# Shaping a minibinder against very short patch repair protein

Very short patch repair protein is a bacterial endonuclease that nicks DNA at T:G mismatches. The site considered here combines an aromatic patch, exposed loop backbone, several charged side chains and the protein's N-terminal segment.

Target sequence: MSRIQSKNTTPEKTVRSLLHQMGYRFRLHRKKLSGKPDIILPKYKSVVFVHGCFWHRHKNCKDATTPKSNTAFWKKKFKLNVERDKKNQKELHRQGWKLIIIWQCEIIDLQRLALKLKRKLII

Starting binder, 67 residues: NSYEERAIRFLEEAFEDIKEEFRKGKLSDAGARQLIRHFAQPARKMGLDASELVRELERAWEEVKAQ

This is the structural model for those sequences.
């Protein structure tokens, strides 16, 4: 599975390109941050996670469905994944990082996404 | 990239759980194959090669059954 590669531009690459166009300076990886944020903006003490809506359970999202077969299996896996997210987010918060979550579905409207990023990236 | 790595980790952990449920007799071979195929659409929406993912998981499942 580690060899499976993207066929298309990923949402993470889209967010990265948008930040660059907006003039933000960022890094793609910084040692041992909990949950391995996708993008780090040290000037703003902020990290960005780009979350797949299905896996990370984006509330009120058409892409965050629960399969109707084997529902108990899926609910258990989703619960564990969300709990992992919360643990990582609490640790990053404790270390002074502000967290910005960008959902996979949010990349469709780049103007709205830019406004969200501008609003959240303040000193 | 961490976006893809998080999804791959979820899928790997889910596959381990599929194996355990099968060994306990709580999941049939047909049920396991159905679960594996259900990963395709979410993987496709995040930009992964869903066909290659399902094929890889189906090969791994055949190895599990051969044990």
């Amino acid at each position: 599975m580690s060899r499976i590669q993207s066929k298309n531009t990923t949402p993470e690459k889209t967010v990265r390109s948008l930040l660059h166009q907006m003039g933000y300076r960022f890094r793609l990886h910084r040692k041992k941050l909990s949950g391995k944020p996708d993008i780090i903006l040290p000037k703003y003490k902020s990290v960005v996670f780009v979350h797949g809506c299905f896996w990370h359970r984006h509330k009120n999202c058409k892409d965050a469905t629960t399969p109707k077969s084997n529902t108990a299996f899926w609910k258990k896996k989703f619960k564990l994944n969300v709990e992992r997210d919360k643990k990582n987010q609490k640790e990053l918060h404790r270390q002074g990082w502000k967290l910005i979550i960008i959902w996979q579905c949010e990349i469709i409207d780049l103007q709205r996404l830019a406004l969200k990023l501008k609003r959240k990236l303040i000193i | 990239n961490s976006y893809e790595e998080r999804a791959i980790r979820f899928l790997e952990e889910a596959f381990e759980d599929i194996k355990e449920e099968f060994r306990k007799g709580k999941l049939s071979d047909a049920g396991a194959r159905q679960l594996i195929r259900h990963f395709a659409q979410p993987a496709r929406k995040m930009g992964l090669d869903a066909s290659e993912l399902v094929r890889e998981l189906e090969r791994a499942w055949e190895e599990v059954k051969a044990q």

All structures and outcomes here are computed rather than measured, with each change judged from a predicted interface. Every trial makes replacements in the parent, meaning the best binder so far.

## Trial 1: Glutamate 13 to methionine, leucine 35 to phenylalanine

The binder bearing these replacements is predicted to engage the target far less tightly than the parent does. In helix 1, methionine cannot keep Glu13's salt bridge to target Arg84. In helix 2, Phe35 still meets target Phe73 and Trp74 but leaves Asn70. Either change could be responsible, and neither is kept.

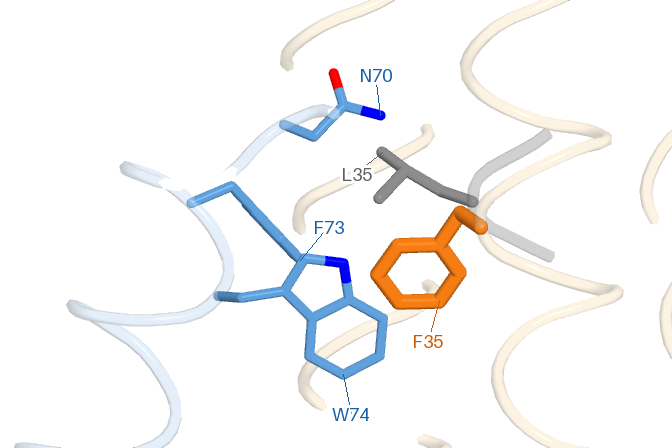
Leucine 35 to phenylalanine, with the old side chain gray, the new one orange, and target Asn70, Phe73 and Trp74 blue. Here and below, any dashes link polar atoms that lie close in one sampled model; the discussion ignores those that don't recur across predictions.

## Trial 2: Isoleucine 8 to glutamate, leucine 53 to glutamate

For this variant, computed binding shows a large loss, so the parent stands. Glu8 gains hydrogen bonds to target Ser2 and the Arg3 backbone, while Glu53, in helix 3, lies against target Arg3 and Ile4. Burying charge where hydrophobic side chains sat may cost more than these contacts repay.

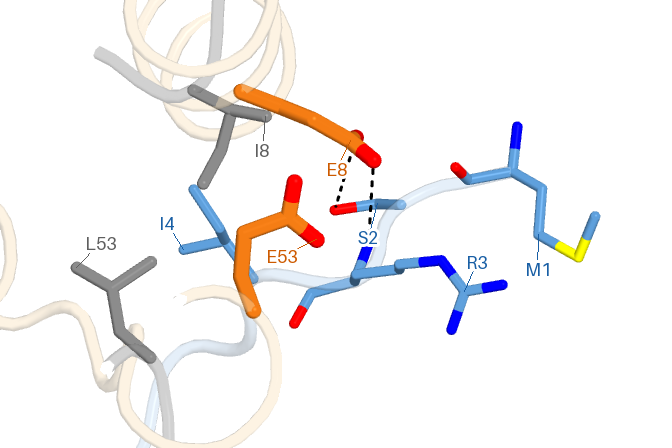
Isoleucine 8 and leucine 53 to glutamate, beside target Ser2, Arg3 and Ile4.

## Trial 3: Arginine 9 to glutamate, leucine 53 to lysine

Carrying this pair, the binder is expected to bind much like the parent, which is retained. Glu9 removes a positive charge from beside target Arg84, while Lys53 gives up leucine's contact with target Ile4. The effects may cancel, or both may be small.

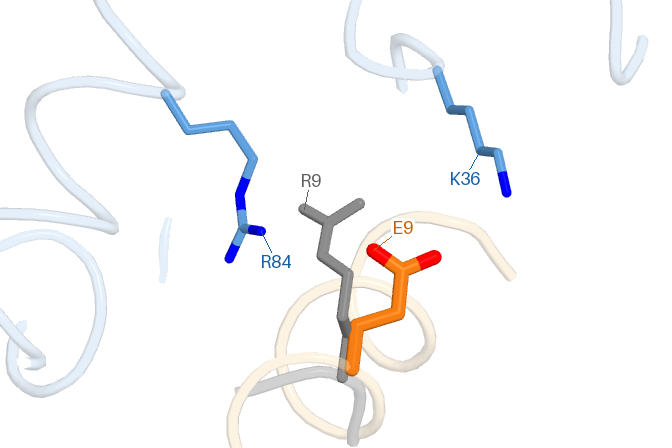
Arginine 9 to glutamate, with target Lys36 and Arg84.

## Trial 4: Glutamate 13 to valine, lysine 45 to valine

Where these replacements are made, predicted affinity falls sharply, and they are dropped. The model cannot place this binder reliably. In the parent, Glu13 and Lys45 form salt bridges with target Arg84 and Asp63, respectively. Valine can make neither, and its branched side chain suits helices poorly.

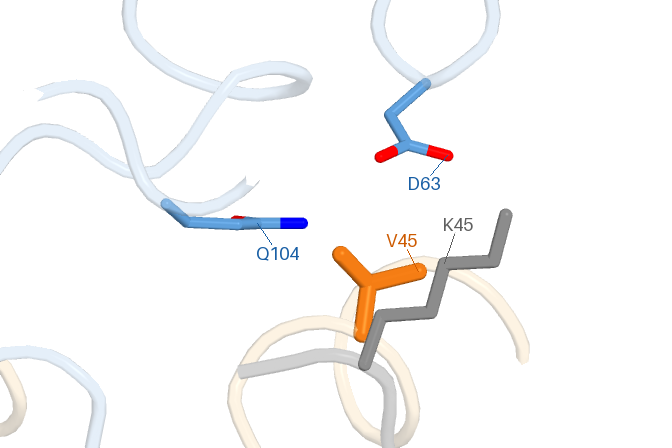
Lysine 45 to valine, with target Asp63 and Gln104.

## Trial 5: Arginine 6 to histidine, phenylalanine 39 to tyrosine

With these changes, the binder is predicted to bind far less avidly, and no dependable arrangement emerges. The parent's Arg6 pairs with target Asp38 and hydrogen-bonds to the backbone of Gly35, Lys36 and Val50. Histidine, shorter and mostly neutral, probably cannot do the same, though adding a hydroxyl to Phe39 beside target Trp74 could also hurt. The parent stays.

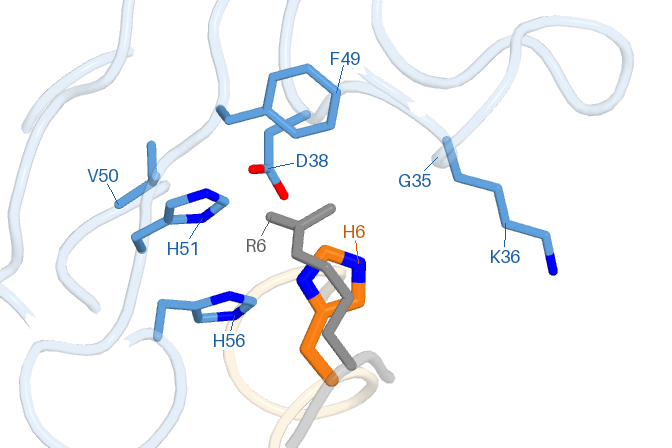
Arginine 6 to histidine, with target Gly35, Lys36, Asp38 and Val50.

## Trial 6: Serine 2 to asparagine, histidine 38 to aspartate

This binder is modelled as engaging the target more tightly than the parent, and it becomes the new parent. Asn2 keeps serine's hydrogen bond to the target's Lys36 backbone and reaches that of Pro37 too. Binder Asp38 exchanges histidine's packing against target Trp74 for a hydrogen bond to Ser69. Better polar pairing plausibly explains the gain, but neither replacement is tested alone.

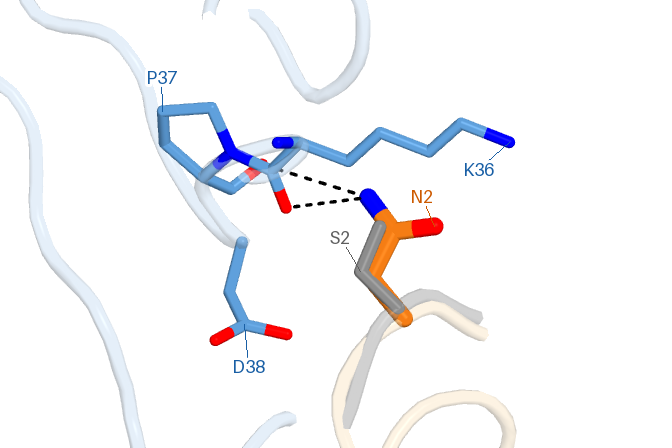
Serine 2 to asparagine, with target Lys36, Pro37 and Asp38.

## Trial 7: Isoleucine 8 to glutamate, phenylalanine 10 to glutamate

The predicted result is a large loss of binding, and the pair is discarded. Binder Phe10 nestles among target Trp55, Trp74, Lys77, Phe78 and Asn81. Glu10 finds salt bridges to target Lys77 and Arg84 and a hydrogen bond to Asn81, but these apparently cannot substitute for the ring. Glu8 rests against target Arg3 and Ile4.

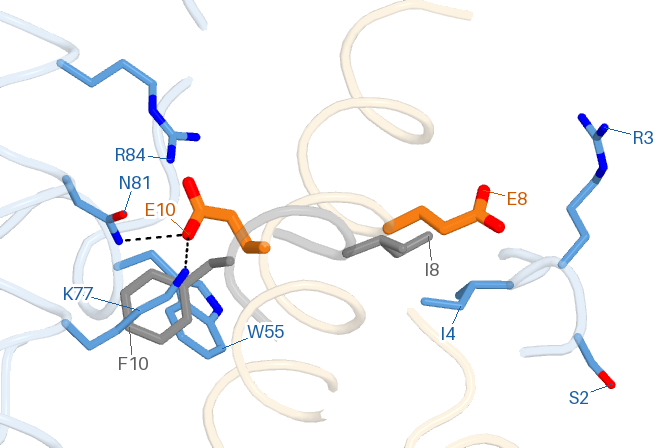
Phenylalanine 10 and isoleucine 8 to glutamate, with target Ile4, Trp55, Lys77 and Arg84.

## Trial 8: Phenylalanine 10 to glutamate, lysine 45 to arginine

Carrying these replacements, the design is expected to be a far weaker binder, so the parent remains. Arg45 adds a salt bridge to target Asp63, while Glu10 again trades aromatic packing for polar contacts. The same outcome with different companions points toward the loss of Phe10.

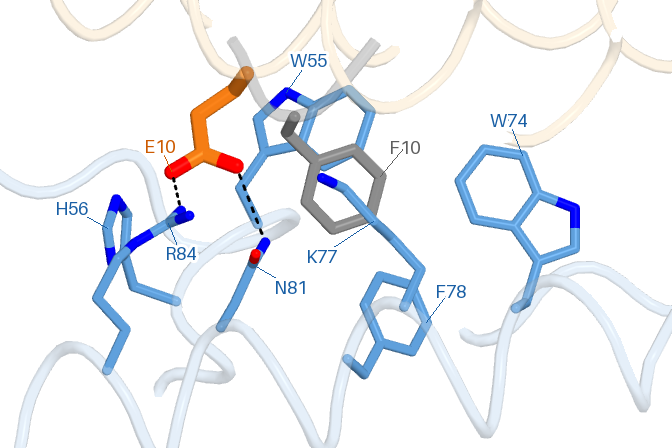
Phenylalanine 10 to glutamate, with target Trp55, Trp74, Lys77, Phe78 and Arg84.

## Trial 9: Alanine 7 to isoleucine, aspartate 17 to glutamine

Here modelled affinity drops steeply, and neither replacement goes forward. Gln17 stays against target Phe73 and Lys77, but the salt bridge to that lysine becomes a hydrogen bond. Ile7 touches target Trp55, as alanine does. Lost charge pairing or crowding at the tryptophan could account for the drop.

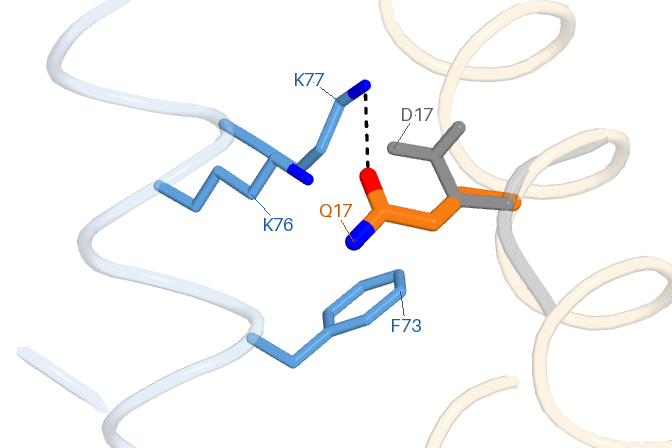
Aspartate 17 to glutamine, with target Phe73, Lys76 and Lys77.

## Trial 10: Phenylalanine 39 to leucine, glutamate 56 to histidine

With this pair, the binder is predicted to bind less avidly, and the parent is kept. Leu39 still meets target Trp74, perhaps less snugly than a ring. His56 gains a hydrogen bond to the target's Met1 backbone, but binder Asp49 loses its salt bridge to target Lys7.

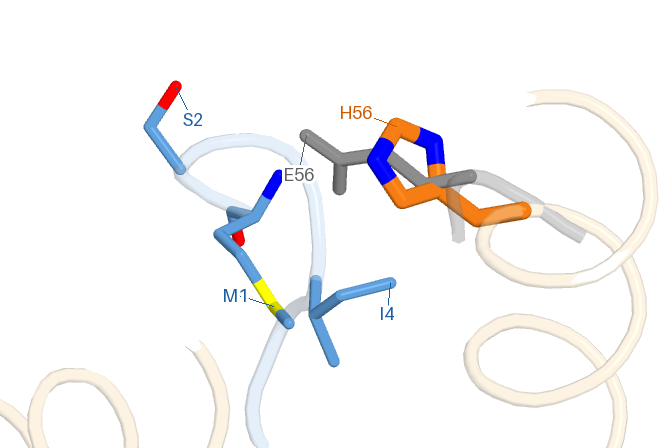
Glutamate 56 to histidine, with target Met1, Ser2 and Ile4.

## Trial 11: Glutamate 4 to proline, aspartate 17 to glutamate

The binder bearing these changes is computed to hold the target far less tightly, and is set aside. Its placement is too uncertain to read contacts from. Proline cannot make Glu4's side-chain hydrogen bond to target Ser6 and may alter the start of helix 1, while the longer Glu17 may misplace its charge.

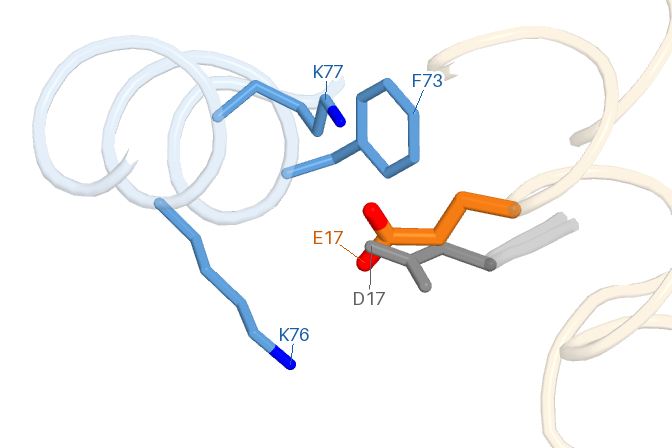
Aspartate 17 to glutamate, with target Phe73, Lys76 and Lys77.

## Trial 12: Leucine 35 to methionine, arginine 59 to glutamine

Predicted binding comes out about level with the parent, which stays. Met35 keeps leucine's contacts with target Asn70 and Phe73, though not Trp74, so a flexible hydrophobic chain seems acceptable here. Neither residue at binder position 59 engages the target consistently.

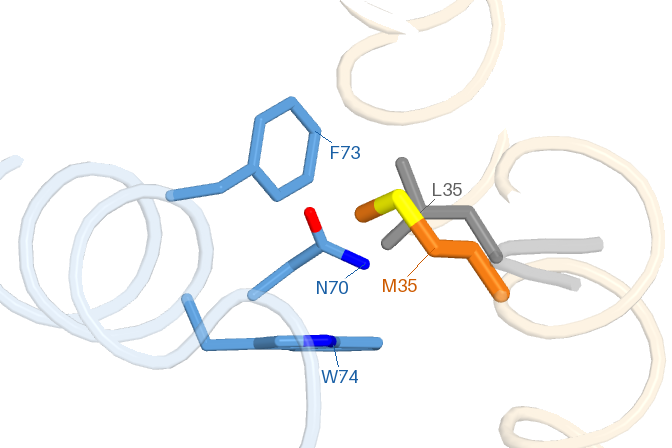
Leucine 35 to methionine, with target Asn70, Phe73 and Trp74.

## Trial 13: Tyrosine 3 to phenylalanine, leucine 53 to methionine

Carrying these replacements, the binder is expected to bind much as before, and the parent is unchanged. Phe3 preserves packing against target Pro11 and Val50 and its own backbone's hydrogen bond to target Asp38, suggesting the hydroxyl is dispensable here. Met53 lets go of target Ile4 without evident cost.

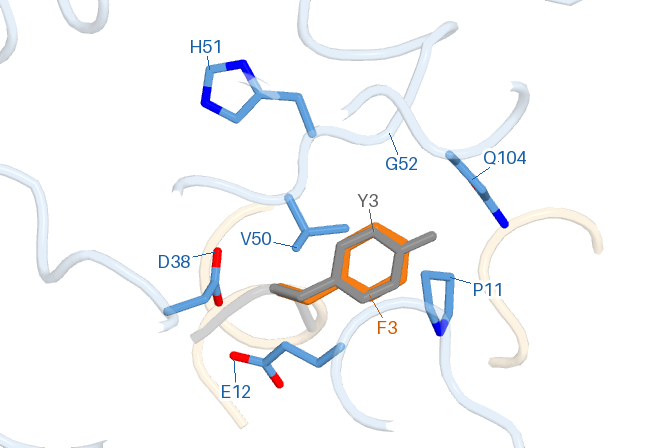
Tyrosine 3 to phenylalanine, with target Pro11, Asp38, Val50 and Gln104.

## Trial 14: Asparagine 2 to aspartate, aspartate 17 to glutamate

Where this pair is introduced, predicted affinity plunges, and the parent stands. Asp2 loses the amide that donates hydrogen bonds to the target backbone and brings negative charge near target Glu12 and Asp38. Glu17 pairs with target Lys76 instead of Lys77. Both changes could contribute.

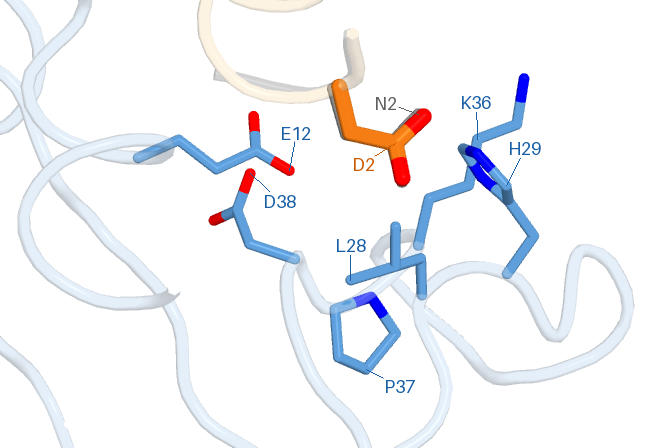
Asparagine 2 to aspartate, with target Glu12, Lys36, Pro37 and Asp38.

## Trial 15: Proline 42 to methionine, lysine 45 to arginine

With these replacements, the binder is predicted to bind more avidly, and it becomes the parent. Where proline touches target Phe54 and Trp55, Met42 reaches across Phe54, Pro67 and Trp74; removing proline may also relax helix 2. Arg45 lies against target Phe54 and hydrogen-bonds to Thr65 and the Asp63 backbone. The credit belongs to the pair.

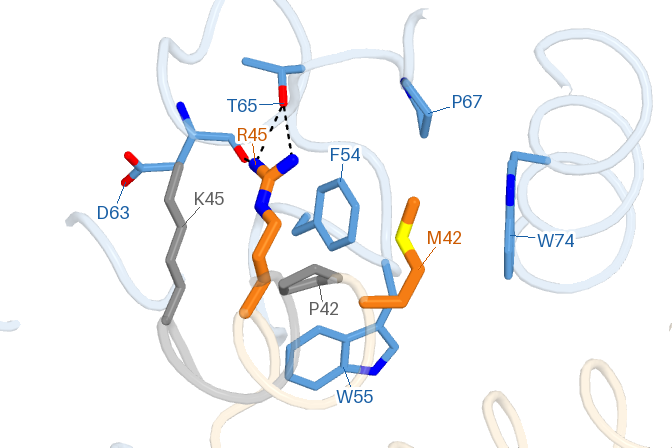
Proline 42 to methionine and lysine 45 to arginine, with target Phe54, Asp63, Thr65, Pro67 and Trp74.

## Trial 16: Isoleucine 8 to glutamate, glutamate 12 to arginine

This binder is modelled as engaging the target about as tightly as the parent, and is not adopted. Glu8 keeps contact with target Ile4 and hydrogen-bonds to the Arg3 backbone, while binder Arg12 puts like charge near that arginine. Glu8 being tolerated here suggests that its companions drive the losses in trials 2 and 7, although the parents differ.

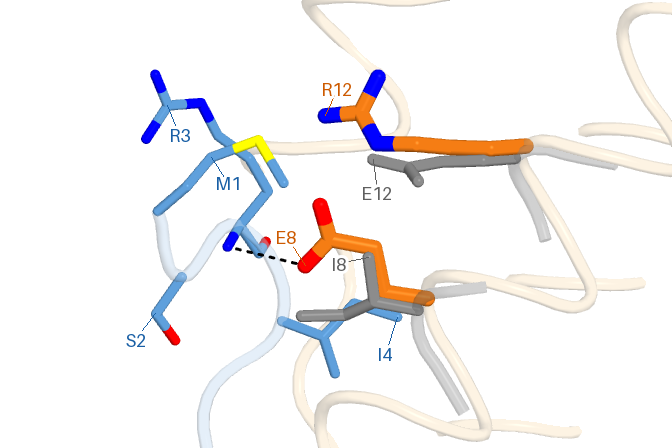
Isoleucine 8 to glutamate and glutamate 12 to arginine, with target Arg3 and Ile4.

## What the target wants

The best design comes from trial 15. It carries Asn2, Asp38, Met42 and Arg45, has a confidently modelled interface, and is predicted to bind far better than the starting binder.

Final sequence: NNYEERAIRFLEEAFEDIKEEFRKGKLSDAGARQLIRDFAQMARRMGLDASELVRELERAWEEVKAQ

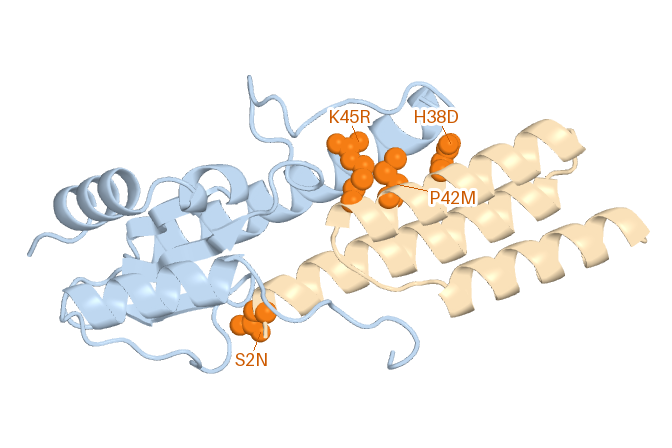
The final complex, with the target pale blue, the binder pale orange and side chains that differ from the start as orange spheres.

Because replacements come in pairs, preferences at single positions are inferences. Along binder helix 1, the predictions favor a neutral hydrogen-bond donor at position 2, an aromatic ring at 3, and arginine at 6 to reach target Asp38 and nearby backbone. They also favor a small residue at 7, phenylalanine at 10 in the aromatic patch, glutamate at 13 for target Arg84, and aspartate at 17 for target Lys77.

Along helix 2, they favor leucine or methionine at 35, phenylalanine at 39 and methionine at 42 to cover the target's aromatic surface, with Asp38 and Arg45 hydrogen-bonding to the adjoining loop. Binder positions 8, 9, 12 and 59 appear more forgiving.

The changes to avoid are acids at binder positions 2, 10 and 53, proline at 4, and removing or shifting the charges at 6, 13 and 17. In these predictions, extra polar contacts do not make up for losing a well-seated aromatic ring.